How do you grip a surface where greasy helices sit beside a loop rich in glycine and positive charge? That is the problem posed by this site on a cysteine-rich repeat protein from Roseibium.

The target: MQILRLLSTILAIGTFWIFADASTPAHADMMAACKSEIESKCNGVRKGRGRIAACLYAHPNSLSANCASEVEKLSNSRTTKAVIPSGVWKLSGSQYEGDLIKACGGDARKLCPGVSGNNRNLACLYSRSNQISGTCKQTAEAVMKLLR

The starting minibinder, 93 residues long: MSPLERLIKKVAKHFGIDPEELRKELENAKNGEEQAEAFLRVLKRVIKERGLEGTEEAEHYEATIETIAEHLRAGGEITEEFVEFVEHFYIPD

Modelled complex:
Amino acid sequence: MQILRLLSTILAIGTFWIFADASTPAHADMMAACKSEIESKCNGVRKGRGRIAACLYAHPNSLSANCASEVEKLSNSRTTKAVIPSGVWKLSGSQYEGDLIKACGGDARKLCPGVSGNNRNLACLYSRSNQISGTCKQTAEAVMKLLR
Amino acid sequence: MSPLERLIKKVAKHFGIDPEELRKELENAKNGEEQAEAFLRVLKRVIKERGLEGTEEAEHYEATIETIAEHLRAGGEITEEFVEFVEHFYIPD
């Protein structure tokens, strides 16, 4: 009887914090949180079209804790995923993985060292599309178009 | 210039339209929901008029406008920080 009353009191204290504050989109803070990484790891990546976000996504282990937290939301949010072209998310498990690896393996080793996973490698190559070989660029563009 | 006016000019440049076209759509918007709807109306018009459905260009335009619309619907303010975020992640130079 007394043990049951104590448990009831504890439960009553804990039920009030259900609030969804949707006033700020999940990735609105990414610029501030990732400024250092944008200027260092992703230096020279061109603005827009999700290229900077793709670069950050490709290098999860190179990010500060705050930046990594914002970038992790890219994998978990419908709106956050929209910032990076849909072909990046759809590559893994697709029929086109082999074609991309064949055409881009050299570029990935040169420009994307230490990047793990086919989606993250495509993201890295996409972010640096002005620096990849013509063969890799043509193949990556074709694959992303087919996966869109 | 205000953050909103800077955003209008950047989005209009990105779409290849006159900033006045976007400004007119926003001029009578009374809240974030109406502002979001104005951005979405302009997006839909640009995609339809230019035949961009299913294209890479439409994907980027949609991502840009859906992000602005979601921010506004959530009660977010168009601040300098928000405009800088849109400029870096969505809108090419």

Every structure and binding outcome here is a model's prediction, not a measurement. Each mutant is built from, and compared with, the current lead, initially the starting binder.

Problem: Binder E57 and E70 (helix 4) respectively graze target R49 and hydrogen-bond to target T79. Binder H88 (helix 5) contacts target M31, K47 and I52, while tail residue P92 skims the target loop. Should we prioritize E57→Y/E70→S/H88→Y/P92→S?

Solution: No, predicted binding falls. Y88 adds target I38, but S70 loses the hydrogen bond, one possible cause.

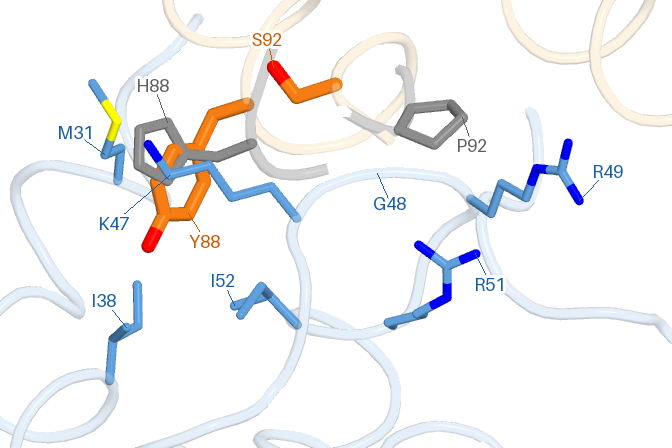
H88→Y/P92→S, with old side chains gray, new ones orange, and target residues including M31 and K47 blue. These views use one predicted model apiece and draw its polar contacts as dashes; the text goes by what most predictions agree on, which may be fewer bonds.

Problem: Binder Y90 touches target V83 and bonds to the target loop's backbone, which I91 grazes. Binder H71, beside E70, has no stable partner. Does E70→F/H71→R/Y90→D/I91→P strengthen or weaken the complex?

Solution: It greatly weakens the predicted complex, leaving no reliable pose. Charge beside a valine, or proline distorting the backbone, could be responsible.

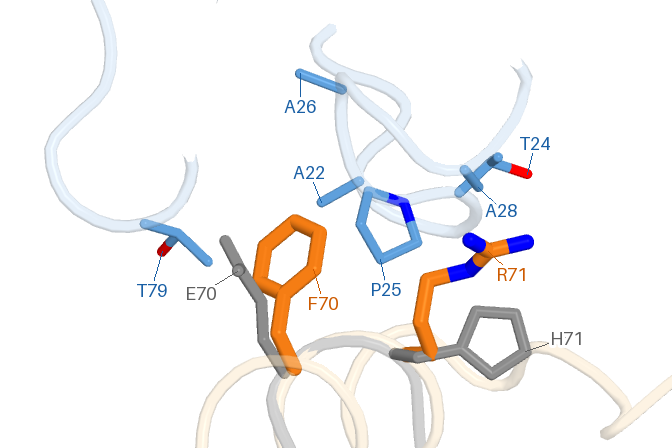
E70→F/H71→R overlaid on the earlier pose, near target P25 and T79.

Problem: The binder's terminal D93 rests against target K47. Is D93→S positive, negative or null for affinity?

Solution: Negative, the model predicts. Serine still touches the lysine, so the missing negative charge probably matters.

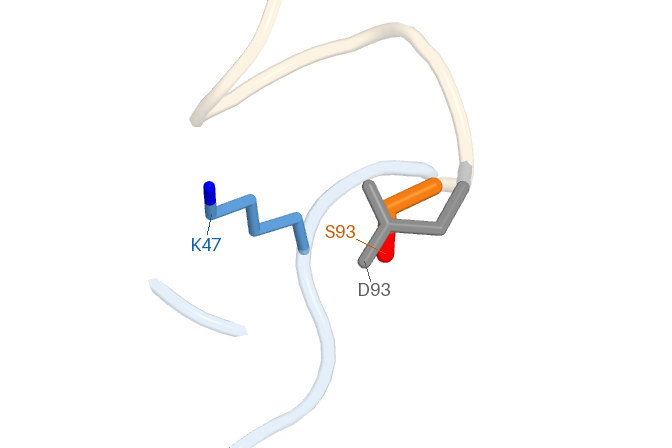
D93→S beside target K47.

Problem: Besides packing, binder H88 makes a backbone hydrogen bond with target G48. Would H88→W mature affinity?

Solution: No, predicted affinity stays about flat, and the lead stands. Tryptophan keeps those contacts and reaches target I38, without evident benefit.

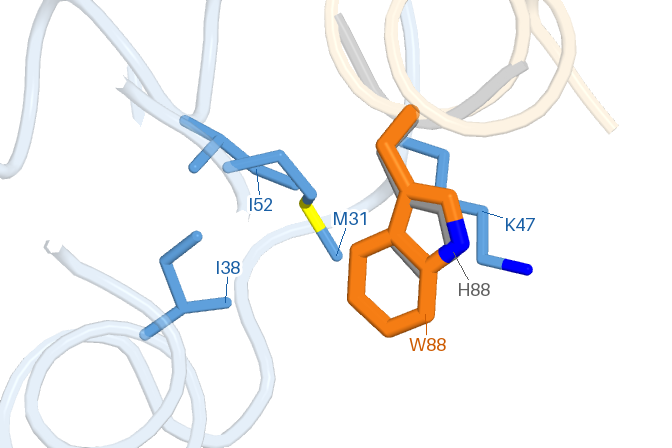
H88→W among target M31, I38, K47 and I52.

Problem: Binder E66, on helix 4, makes no lasting target contact. True or false: E66→A would favor binding.

Solution: True, as modelled, and this becomes the current lead. Alanine only brushes target T79, so contacts don't explain the gain.

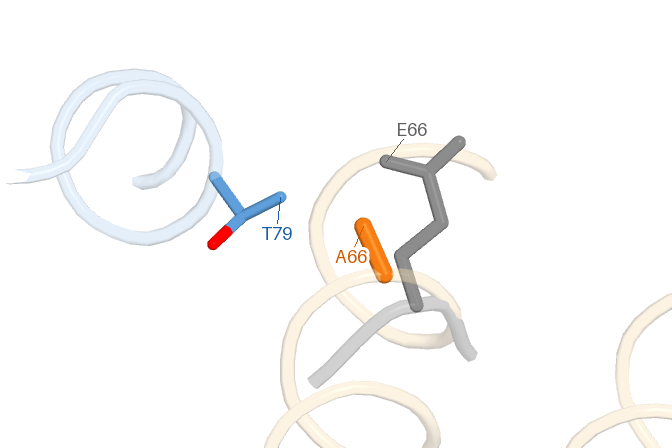
E66→A near target T79.

Problem: On binder helix 4, E56 and E59 contact target R148, and E59 hydrogen-bonds to target S86. Binder H60 bonds to target R49, which P92 also touches. Which way does E56→H/E59→M/H60→Y/P92→A shift affinity?

Solution: Sharply downward, in the prediction. M59 and Y60 find target A82 and V83, but that packing apparently cannot replace the lost hydrogen bonds and E59's salt bridge.

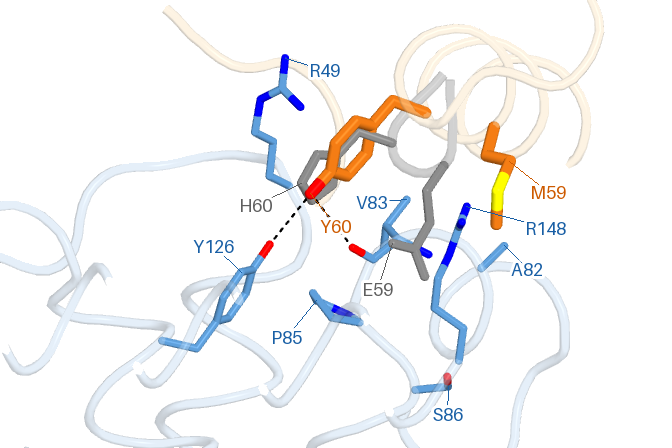
H60→Y/E59→M with target R49, A82, V83, S86 and R148.

Problem: Binder T67 and E70 now only graze target H27 and T79, while binder H88 and F89 both lean on target M31 and I52. Should we prioritize T67→E/E70→N/H88→W/F89→M?

Solution: Yes, predicted binding rises, and all four enter the current lead. The pose shifts: E67 hydrogen-bonds to target H27 and T79, while M89 nestles against target I52, A53 and T80 and adds a backbone bond to R49. Either could help, though neither is tested alone.

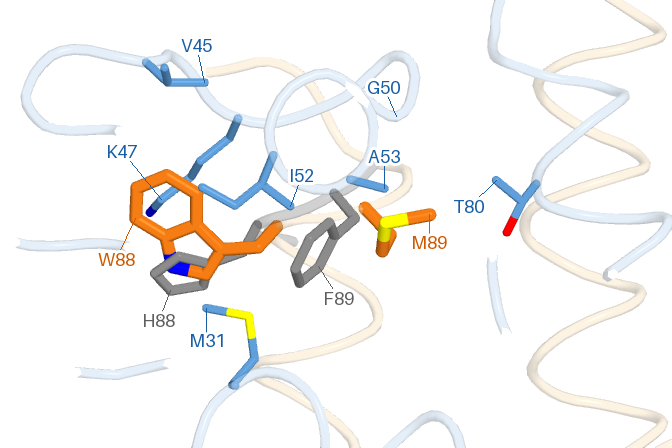
F89→M/H88→W around target M31, K47, I52 and T80.

Problem: Binder E33 (helix 3) and E62 (helix 4) lack stable target contacts, while Y90 lies against target T79 and V83, hydrogen-bonding to the former. Does E33→R/E62→K/Y90→F strengthen or weaken the complex?

Solution: It strengthens the modelled complex and becomes the current lead. F90 keeps the packing without the bond, suggesting the hydroxyl is dispensable. R33 and K62 find no steady partners, but could share the credit.

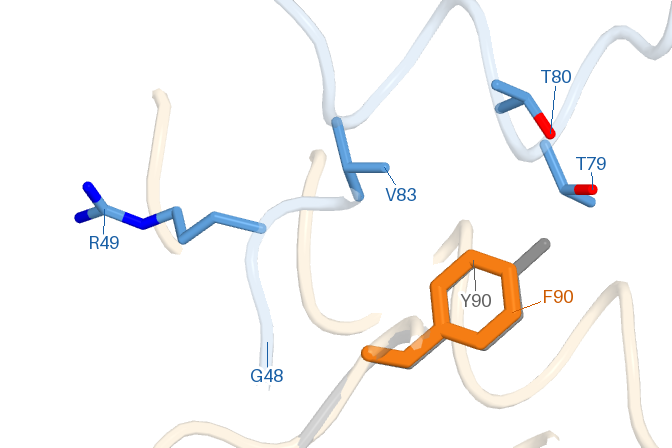
Y90→F beside target T79 and V83.

Problem: In the binder's tail, P92 now rests on target G48. Rate P92→R as positive, negative or null.

Solution: Strongly negative for predicted affinity. The arginine lands near target R49, where like charges probably repel.

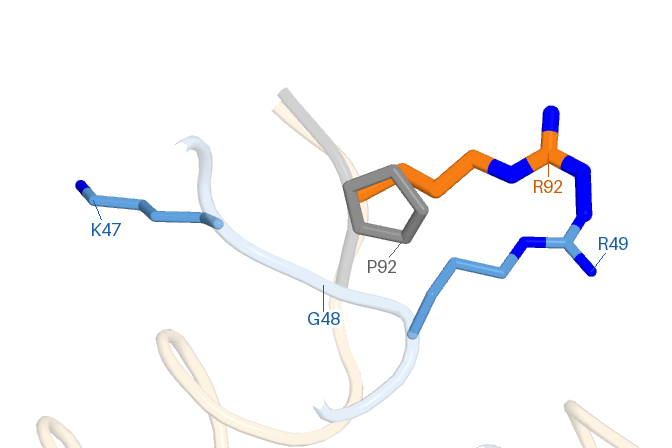
P92→R near target K47, G48 and R49.

Problem: Binder E67 bonds to target H27 and T79, while M89 and F90 cover hydrophobic target residues including I52 and V83. Would E67→H/M89→D/F90→M mature affinity?

Solution: No, computed affinity erodes badly, and no convincing pose emerges. Burying aspartate among nonpolar groups is costly, making it one plausible culprit.

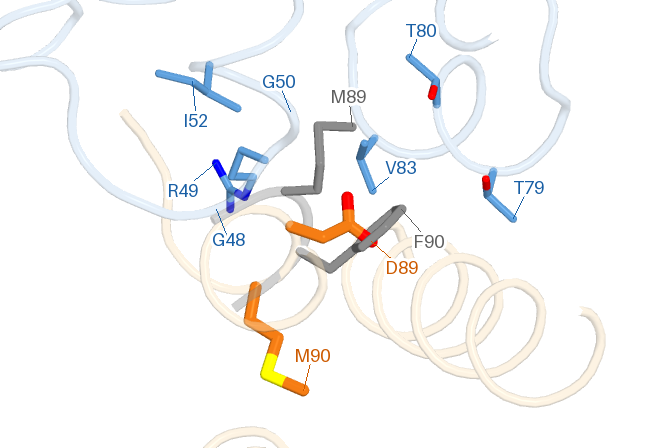
M89→D/F90→M overlaid on the earlier pose, near target I52, T80 and V83.

Problem: Binder E87 (helix 5) forms a salt bridge with target K47, which D93 also touches. Binder E84 meets target M31, and H71 lacks a partner. True or false: H71→Q/E84→D/E87→F/D93→G would favor binding.

Solution: False; it is predicted to strongly disfavor binding. All four replacements make only glancing contact, and removing two acids around the lysine likely hurts.

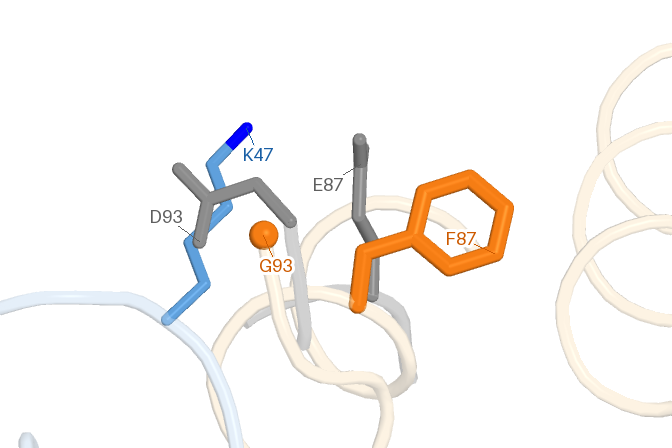
E87→F/D93→G near target K47, with the old binder overlaid on the new pose.

Problem: Binder M89 sits among target M30, G50, I52, A53 and T80. Predict which way M89→H shifts affinity.

Solution: Neither way; modelled affinity is about unchanged, so methionine stays. Histidine keeps the backbone bonds, reaches target L74 and hydrogen-bonds to T80, perhaps offsetting lost packing.

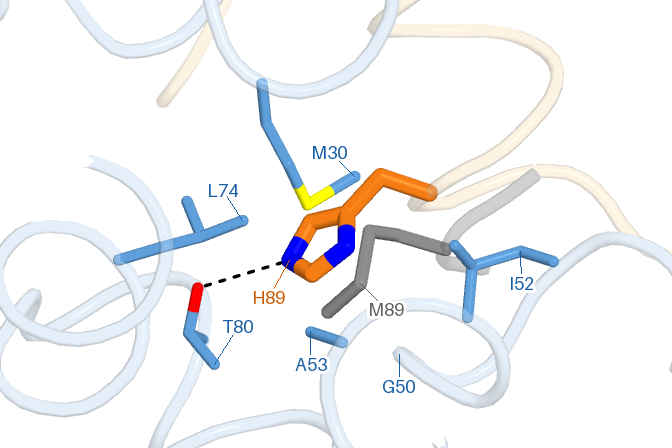
M89→H among target M30, I52, L74 and T80.

Problem: Binder A63, on helix 4, lies against target T79. Should we prioritize A63→Q?

Solution: No, predicted binding falls steeply. Glutamine bonds to target A82's backbone and touches target V83, but binder H60 loses its own V83 contact. The longer side chain may crowd a close fit.

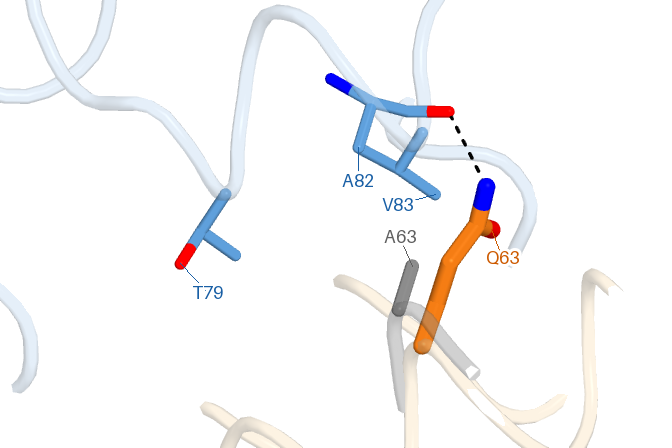
A63→Q with target T79, A82 and V83.

Problem: Binder F85 (helix 5) spans target H27, A28, M30, M31 and L74. Binder A63 meets target T79, and I91 skims the target loop. Does A63→F/F85→R/I91→V strengthen or weaken the complex?

Solution: It severely weakens the predicted complex, and the binder cannot be placed reliably. Bulk at 63 and charge in a greasy patch are both suspects.

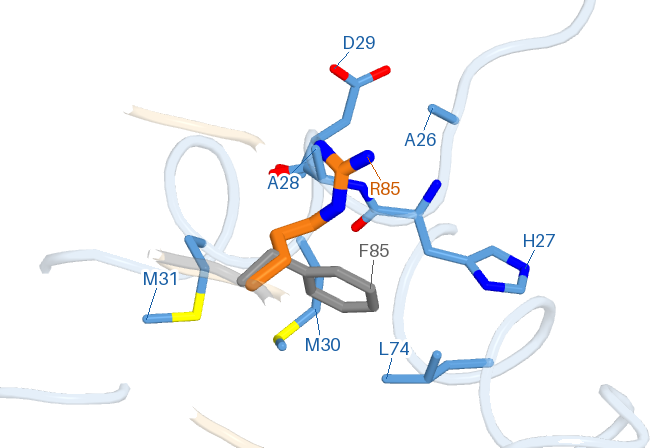
F85→R overlaid on the earlier pose, near target H27, M30, M31 and L74.

Problem: Binder E67 bonds to target H27 and T79, E81 (helix 5) brushes target A28, and W88 contacts target M31, K47 and I52. Rate E67→F/E81→S/W88→Y as positive, negative or null.

Solution: Strongly negative for expected affinity. Y88 keeps similar packing, but the pose shifts and F67 touches target H27 without either hydrogen bond, a likely cost.

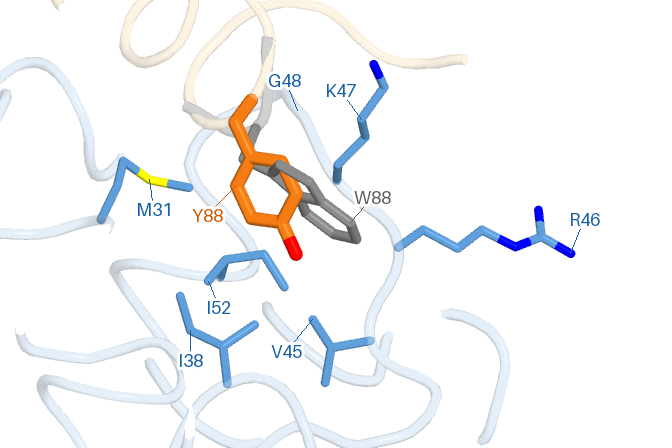
W88→Y among target M31, I38, K47 and I52.

Problem: Binder M89 touches target T80 and bonds to the backbone of target R49 and G50. Would M89→F, restoring the starting residue, mature affinity?

Solution: No, predicted affinity erodes sharply. Phenylalanine reaches more hydrophobic residues, including target I38 and L56, yet the R49 backbone bond and binder E87's salt bridge disappear. The larger ring may unsettle the fit along the loop.

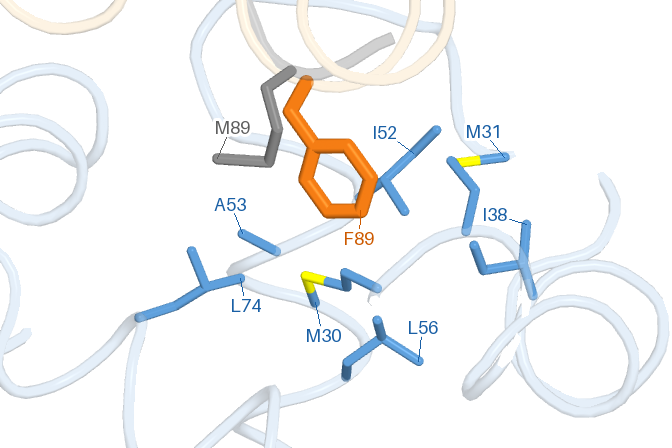
M89→F among target M30, I38, I52 and L56, with the old binder overlaid on the new pose.

The best design carries E33→R/E62→K/E66→A/T67→E/E70→N/H88→W/F89→M/Y90→F. Its interface is confidently modelled, and it is predicted to bind far better than the start.

Its sequence: MSPLERLIKKVAKHFGIDPEELRKELENAKNGREQAEAFLRVLKRVIKERGLEGTEEAEHYKATIAEIANHLRAGGEITEEFVEFVEWMFIPD

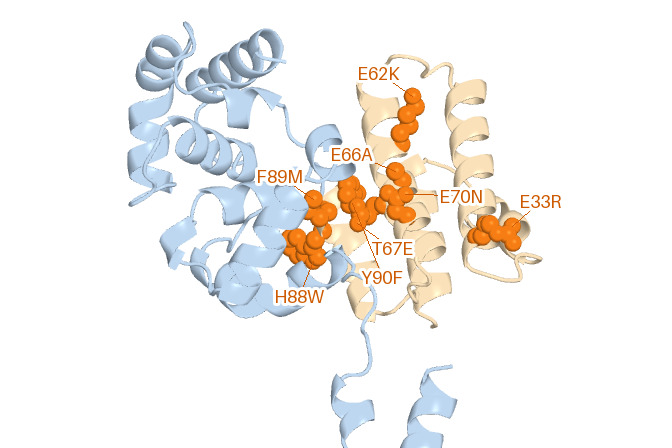
The final complex, with the target pale blue, the binder pale orange and mutated side chains as orange spheres.

So what does this target want? The predictions favor a hydrophobic face on binder helix 5: F85 against target M30 and M31, an aromatic at 88 (histidine or tryptophan), and F90 against target V83. Binder position 89 suits methionine or histidine, with the backbones of 88 and 89 hydrogen-bonded to the target loop.

Around that core, they favor a small residue at binder 63, hydrogen bonds from H60 to target R49 and from E67 to target H27 and T79, and acids at 87 and 93 near target K47. They argue against positive charge at binder 92, phenylalanine at 89 in this final setting and, less certainly, charged residues at 85, 89 or 90.